Biochemist: The target is a bacterial polymerase nucleotidyl transferase domain-containing protein, and the sequence may be one domain of it. The binder is a 90-residue minibinder.
Target: MTQKEKVAVVARKFKQAIENKYDIIEMKLFGSSARNDHSKTSDIDLMVRLQKVDRKIEEDLFDMAYDLELEYDCVIDVIVLPQNLGNYIPLYQNIQKEGIAI
Starting binder: NDILDILAEPMEEIIESIEEILEESNDPELKKEIRAFLKESKKRLKKLKKLAKKAEGNPEKREEVNRLLRQELQKLKQKWKIFSYQFENE
Where does the binder sit, and how far can we trust what we say about it?

Structural biologist: Nearly all the contacts come from one long binder helix, helix 3. Its first half faces an acidic helical stretch of the target: Glu58, Glu59, Asp63, Asp67 and Glu69, with Phe62 and Tyr66 among them. Further along, it meets the strand residues Ile76 to Val80, and its end reaches Asn87, Tyr88, Pro90, Leu91 and Asn94. As for trust, nobody has measured binding here: the structures and the rankings alike are computed predictions. Each step changes the best design so far, which we can call the reference.

Biochemist: The first step is Q86F, near the end of helix 3. What happens when an amide becomes an aromatic ring?

Structural biologist: The new design is superior by the score, so Phe86 enters the reference. Gln86 rests only against the target's Asn87, while Phe86 covers Asn87 and Pro90. A larger, greasier side chain probably suits the proline better. Several polar contacts elsewhere on helix 3 also rearrange, so the ring may not be the whole story.

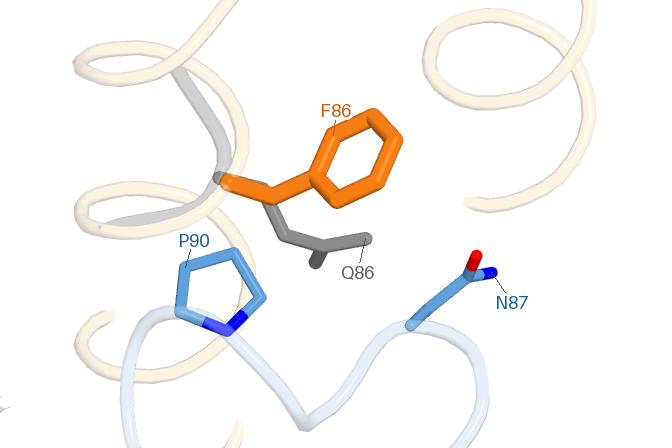
Q86F, with the old side chain in gray, the new one in orange and the target's Asn87 and Pro90 in blue. These views use one predicted model apiece and draw its polar contacts as dashes; a bond that most other predictions lack is treated as absent in the text.

Biochemist: Next comes Y85G, right beside it. What does removing the whole side chain do?

Structural biologist: It is predicted to bind far more weakly, and the reference keeps Tyr85. The tyrosine packs against the target's Pro90, Leu91 and Asn94 and hydrogen-bonds to Asn94. Glycine leaves only a faint contact with Pro90. Binder Lys81 gains a salt bridge with the target's Asp45, but that doesn't rescue the design. The likely reason is simply the lost aromatic surface and hydrogen bond.

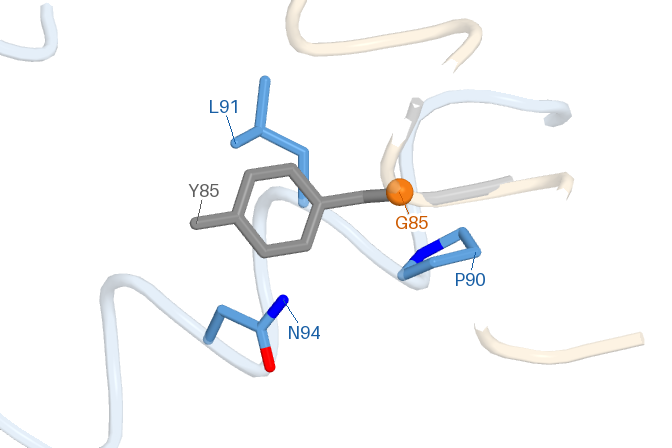
Y85G, shown with the target's Pro90, Leu91 and Asn94.

Biochemist: Now three swaps at once on helix 3: R70I, Q78H and K81F. How does the set fare?

Structural biologist: Far inferior by the score, so all three are dropped. In the reference, Arg70 packs on the target's Tyr66. Gln78 hydrogen-bonds to Glu58 and the backbone of Val80 and packs on Ile79, and Lys81 lies against Ile79 and Leu91. With the swaps, the model can't place these residues reliably against the target, so there are no new contacts to interpret. Nor can we tell which swap does the harm.

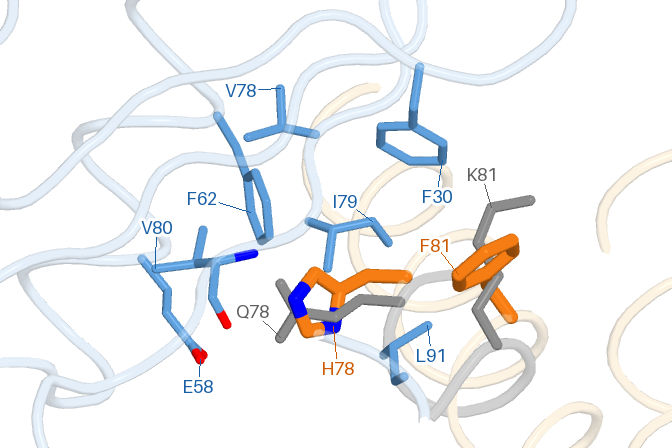
Q78H and K81F, shown with the target's Phe30, Glu58, Phe62, Val78, Ile79, Val80 and Leu91.

Biochemist: Another triple: E33L on helix 2, with E63Q and Y85Q on helix 3. What is the result?

Structural biologist: A large predicted loss of affinity, and the reference stands. Glu33 gives up its hydrogen bond to the target's Asn87, and Leu33 finds no stable partner. Residue 63 goes from a marginal touch on Tyr66 to nothing. Gln85 keeps the hydrogen bond to Asn94 but loses the packing on Pro90, Leu91 and Asn94. That fits the glycine result, where the packing also vanished, though three swaps together can't be separated.

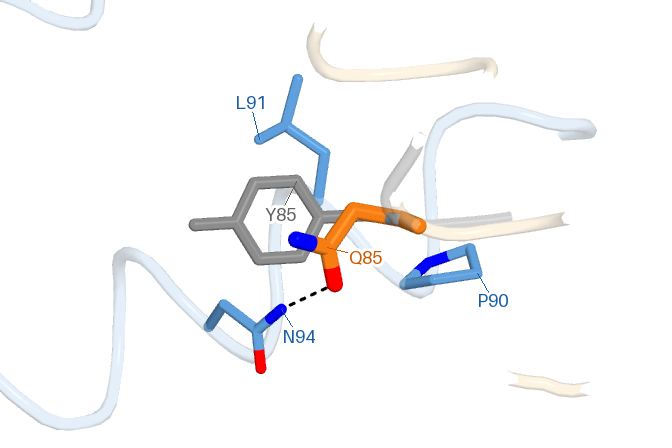
Y85Q, shown with the target's Pro90, Leu91 and Asn94.

Biochemist: The next step pairs Q71R with K75F, one helical turn apart. One adds a positive charge and the other removes one. Where does that leave us?

Structural biologist: With a design predicted to bind more tightly; Arg71 and Phe75 both join the reference. Gln71 packs on the target's Glu59 and Phe62 and hydrogen-bonds to Asp63. Arg71 keeps that packing and forms salt bridges with both acids. Lys75 has a salt bridge with Glu58, whereas Phe75 spreads over Arg55, Glu58, Glu59 and Phe62. A positive charge between two acids and a ring near Phe62 both make chemical sense, but this step doesn't say how much each contributes.

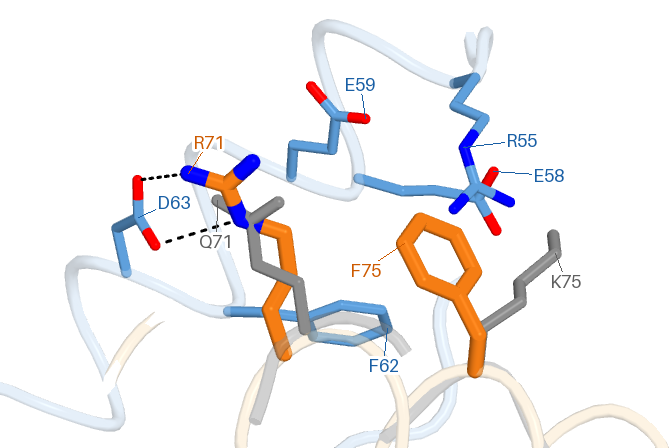
Q71R and K75F, shown with the target's Arg55, Glu58, Glu59, Phe62 and Asp63.

Biochemist: Then N66R, W80Y and K81R, all on helix 3. How do they do together?

Structural biologist: This set is superior by the score, and all three swaps are carried forward. Asn66 hardly meets the target's Tyr66, while Arg66 hydrogen-bonds to it. Residue 80 has no steady target contact as Trp or as Tyr. Lys81 packs on Ile79 and Leu91; Arg81 keeps both, adds Phe30 and makes a salt bridge with Asp45. The longer reach of arginine may help at 81, but the gain belongs to the set.

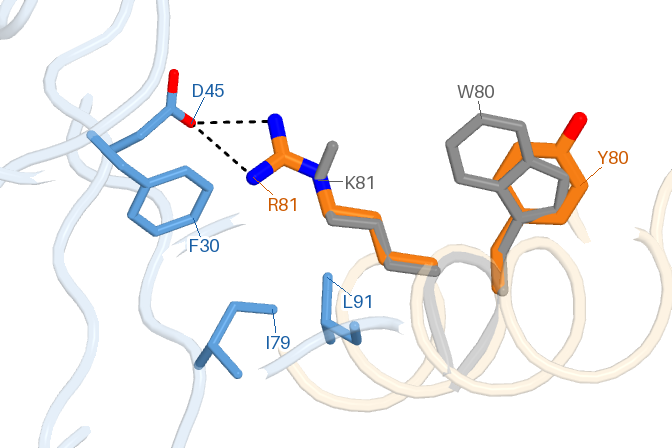
K81R and W80Y, shown with the target's Phe30, Asp45, Ile79 and Leu91.

Biochemist: Next are I6V on helix 1, K61R at the start of helix 3, and Q78M further along it. What do they do to the ranking?

Structural biologist: They lower it, so the reference keeps Ile6, Lys61 and Gln78. Neither residue 6 nor residue 61 has a steady target contact before or after. At 78, Met packs on the target's Phe62, Ile79 and Val80, but the hydrogen bonds to Glu58 and the Val80 backbone disappear. Methionine can't replace those polar contacts, which may explain the drop, although the other two swaps aren't excluded.

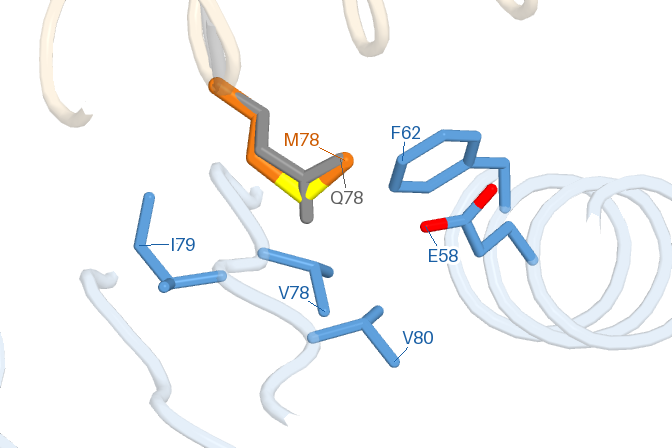
Q78M, shown with the target's Glu58, Phe62, Val78, Ile79 and Val80.

Biochemist: Two of the newer arginines change in the next step: R66V and R81F. What follows?

Structural biologist: Weaker predicted binding, and both arginines stay. Val66 only grazes the target's Tyr66, where Arg66 has a hydrogen bond. Phe81 still packs on Phe30, Ile79 and Leu91, but it has no charge to pair with Asp45. So the greasy contacts at 81 survive while the salt bridge goes, which may be part of the cost. The swap at 66 could be the rest.

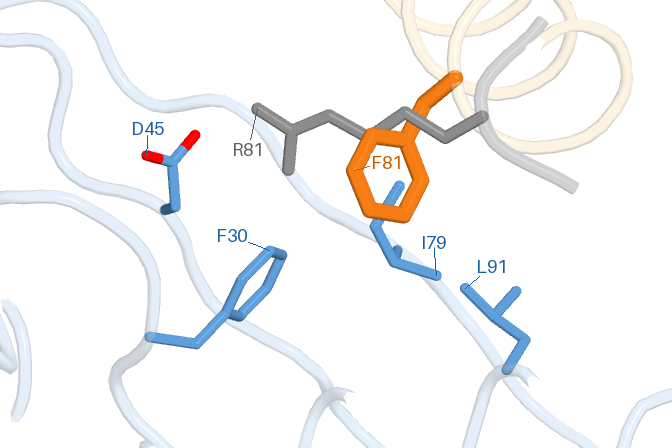
R81F, shown with the target's Phe30, Asp45, Ile79 and Leu91.

Biochemist: F37E is a single swap on helix 2, from an aromatic to an acid. Does it matter?

Structural biologist: Yes, it is inferior by the score, and Phe37 remains. Yet neither Phe37 nor Glu37 has a steady contact with the target, so the interface doesn't explain the result. Phe37 might help hold the binder's own fold together, but the contacts can't confirm that.

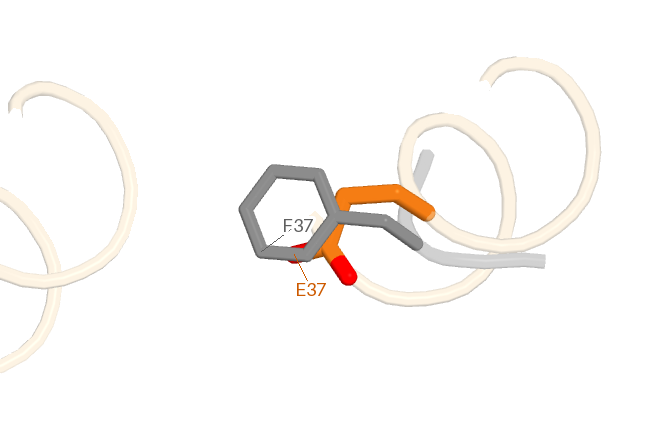
F37E, a position with no target residue close enough to be drawn.

Biochemist: Q78M comes back, this time with Y85S. Does the new partner change the picture?

Structural biologist: No, this pair is also predicted to bind more weakly than the reference. Met78 shows the same trade as before: packing on the target's Phe62, Ile79 and Val80, without the hydrogen bonds to Glu58 and the Val80 backbone. Ser85 touches Pro90 and Leu91 and hydrogen-bonds to the backbone of Leu91, but loses Asn94. Serine is much smaller than tyrosine and probably covers less of the surface. The two effects remain mixed.

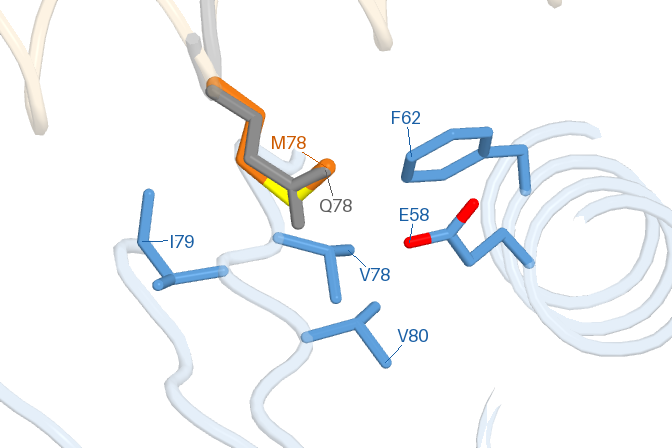
Q78M, shown with the target's Glu58, Phe62, Val78, Ile79 and Val80.

Biochemist: E72Q is a lone swap that keeps the shape and removes the charge. What does it do?

Structural biologist: It ranks below the reference, so Glu72 stays. Glu72 has a salt bridge with the target's Arg55, despite sitting near the like-charged Glu59. Gln72 still hydrogen-bonds to Arg55, and it no longer repels Glu59. Since the design drops anyway, the charged pairing with Arg55 probably matters more than that relief.

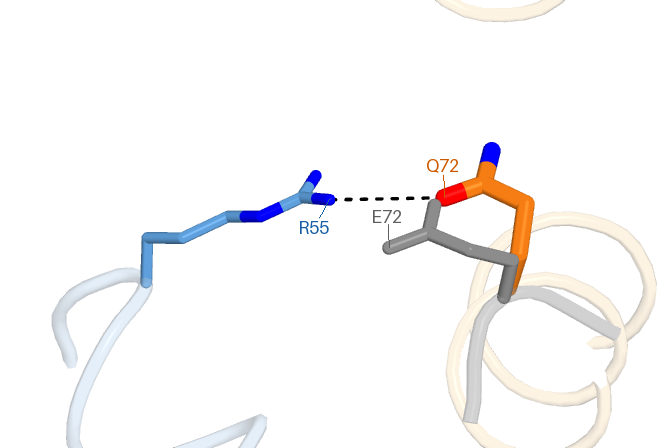
E72Q, shown with the target's Arg55.

Biochemist: Next, R67Q, R70A and I82V go in together on helix 3. What is the outcome?

Structural biologist: Far inferior by the score; none is kept. Arg67 forms salt bridges with the target's Asp63 and Asp67, and Gln67 merely packs on Asp63 and Tyr66. Arg70 pairs with Glu69 and Asp77 and hydrogen-bonds to the backbone of Ile76, while Ala70 keeps only the packing on Tyr66. Residue 82 packs on Tyr88 either way. Losing two positive charges opposite acids is the likely problem, though the share of each is unknown.

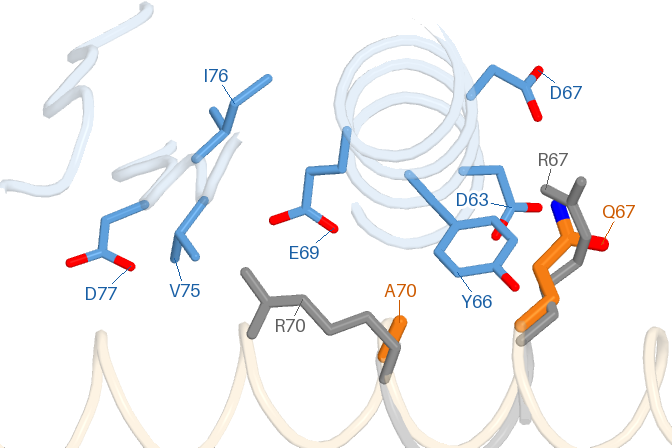
R67Q and R70A, shown with the target's Asp63, Tyr66, Asp67, Glu69, Val75, Ile76 and Asp77.

Biochemist: R71E reverses the charge at a single position. How does it rank?

Structural biologist: Far below the reference, which keeps Arg71. The arginine has salt bridges with the target's Glu59 and Asp63 and packs on Glu59 and Phe62. Glu71 puts a negative charge beside those same two acids and loses Phe62. Repulsion in place of attraction is the natural reading.

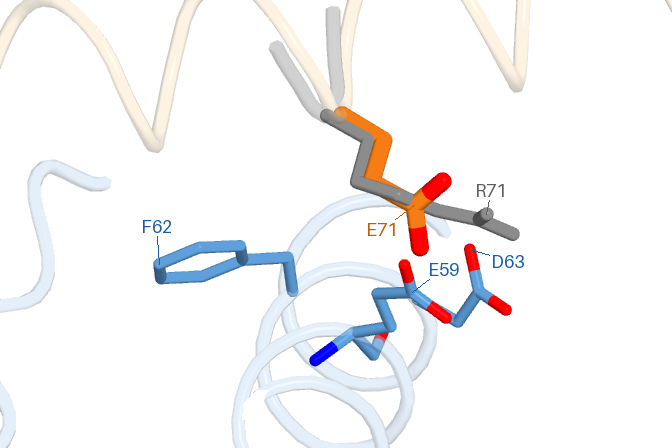
R71E, shown with the target's Glu59, Phe62 and Asp63.

Biochemist: And R71N, which is neutral and shorter?

Structural biologist: It too is predicted to bind much more weakly, and Arg71 stays. Asn71 retains packing on the target's Phe62 and a hydrogen bond to Asp63, but has nothing with Glu59. There is no repulsion this time, so losing the positive charge and the reach of arginine may be costly enough. Some contacts elsewhere, including Tyr85 with Pro90, also fade.

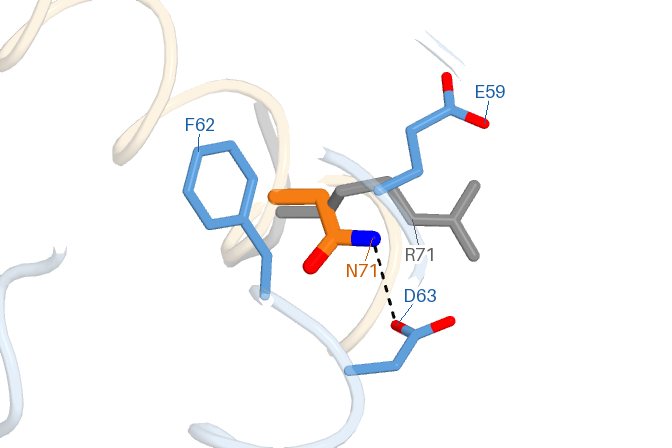
R71N, shown with the target's Glu59, Phe62 and Asp63.

Biochemist: The next step combines Q74R with R81A, adding one positive charge and deleting another. Do they balance?

Structural biologist: They don't; the pair is far inferior by the score, and the reference is unchanged. Arg74 gains a salt bridge with the target's Glu69 and keeps Phe62 and the Ile76 backbone, but loses the hydrogen bond to the Val78 backbone. Ala81 has no steady contact at all, so Phe30, Asp45, Ile79 and Leu91 all lose their partner. That loss is the more obvious suspect, without being proven.

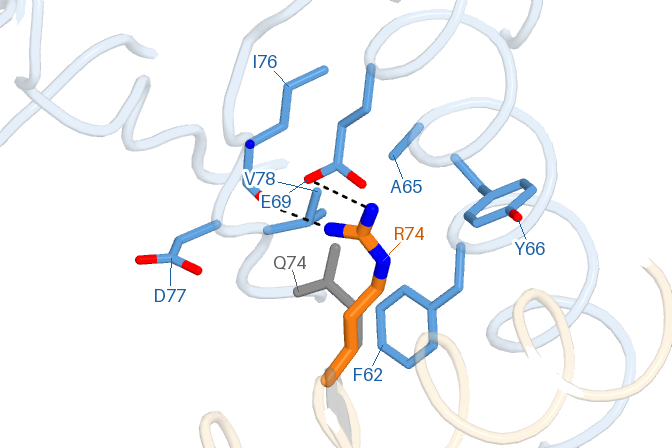
Q74R, shown with the target's Phe62, Ala65, Tyr66, Glu69, Ile76, Asp77 and Val78.

Biochemist: R81H tests that position alone. What does histidine do?

Structural biologist: It weakens the predicted binding, so Arg81 holds its place. His81 packs on the target's Ile79 only; Phe30, Leu91 and the salt bridge with Asp45 are gone. Histidine is shorter and usually carries little charge at neutral pH, which fits the loss.

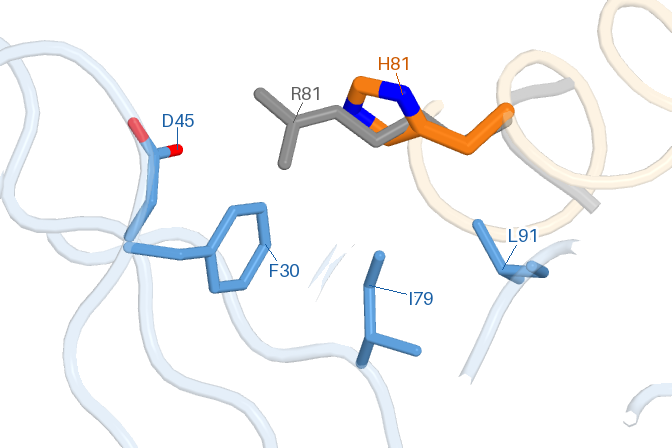
R81H, shown with the target's Phe30, Asp45, Ile79 and Leu91.

Biochemist: Then K77R, R81I and Y85H together. Where do they land?

Structural biologist: Below the reference, so all three are rejected. Arg77 looks good by contacts, with salt bridges to the target's Asp43 and Asp77 where Lys77 has only Asp77. But Ile81 loses Phe30 and Asp45, and His85 keeps only Leu91 of Tyr85's contacts. Those losses probably outweigh the extra salt bridge, though the swaps aren't separated.

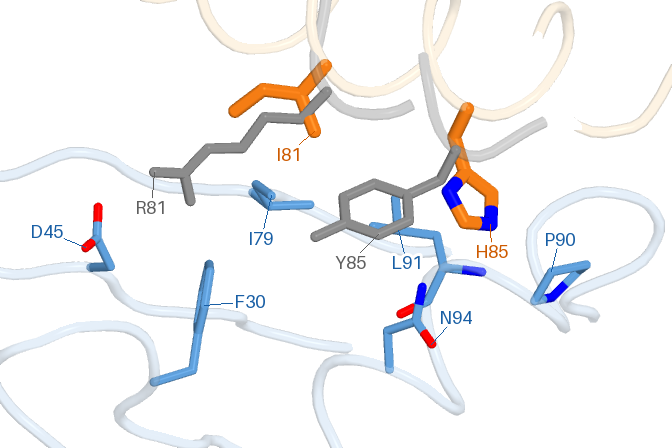
R81I and Y85H, shown with the target's Phe30, Asp45, Ile79, Pro90, Leu91 and Asn94.

Biochemist: So which design ends up on top?

Structural biologist: The one carrying Q86F, Q71R, K75F, N66R, W80Y and K81R. It is far superior to the starting design by the score.
Best design: NDILDILAEPMEEIIESIEEILEESNDPELKKEIRAFLKESKKRLKKLKKLAKKAEGNPEKREEVRRLLRRELQFLKQKYRIFSYFFENE

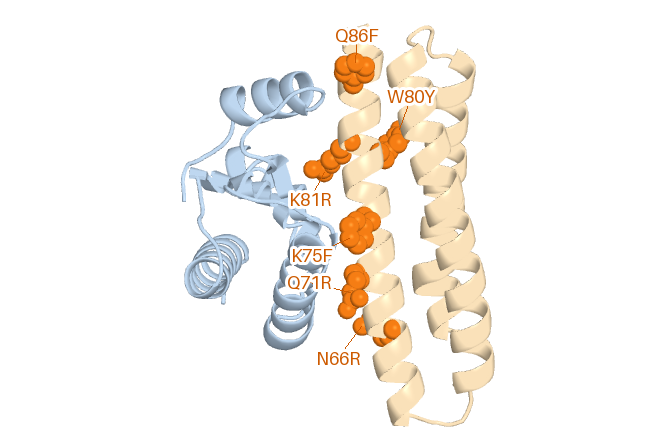
The whole complex, with the target in pale blue, the binder in pale orange and the side chains that differ from the start as orange spheres.

Biochemist: What, then, does this target want from a binder?

Structural biologist: The predictions favor a helix that sets positive charge against the target's acids. The clearest case is 71, where arginine faces Glu59 and Asp63, and either glutamate or asparagine alone costs a lot. Arginines at 67 and 70 look valuable too, but they are only removed as part of larger sets. At 72 the charge should be negative, because it meets Arg55.

Position 81 favors a side chain that is both long and positive, to pack on Ile79 and Leu91 and still reach Asp45. Histidine alone is worse, and Phe, Ala and Ile all sit in losing sets. Position 85 favors tyrosine against Pro90, Leu91 and Asn94: glycine alone is far worse, and Gln, Ser and His fail in company. Gln78 seems to earn its place through hydrogen bonds, since both sets with methionine lose.

Aromatic rings are favored at 86, where the swap is tested alone, and at 75, where it arrives with Arg71. What to avoid is an acid at 71, a small side chain at 85, or trading the polar contacts at 78 and 81 for grease alone. Phe37 is also best left as it is, even though its contacts don't say why.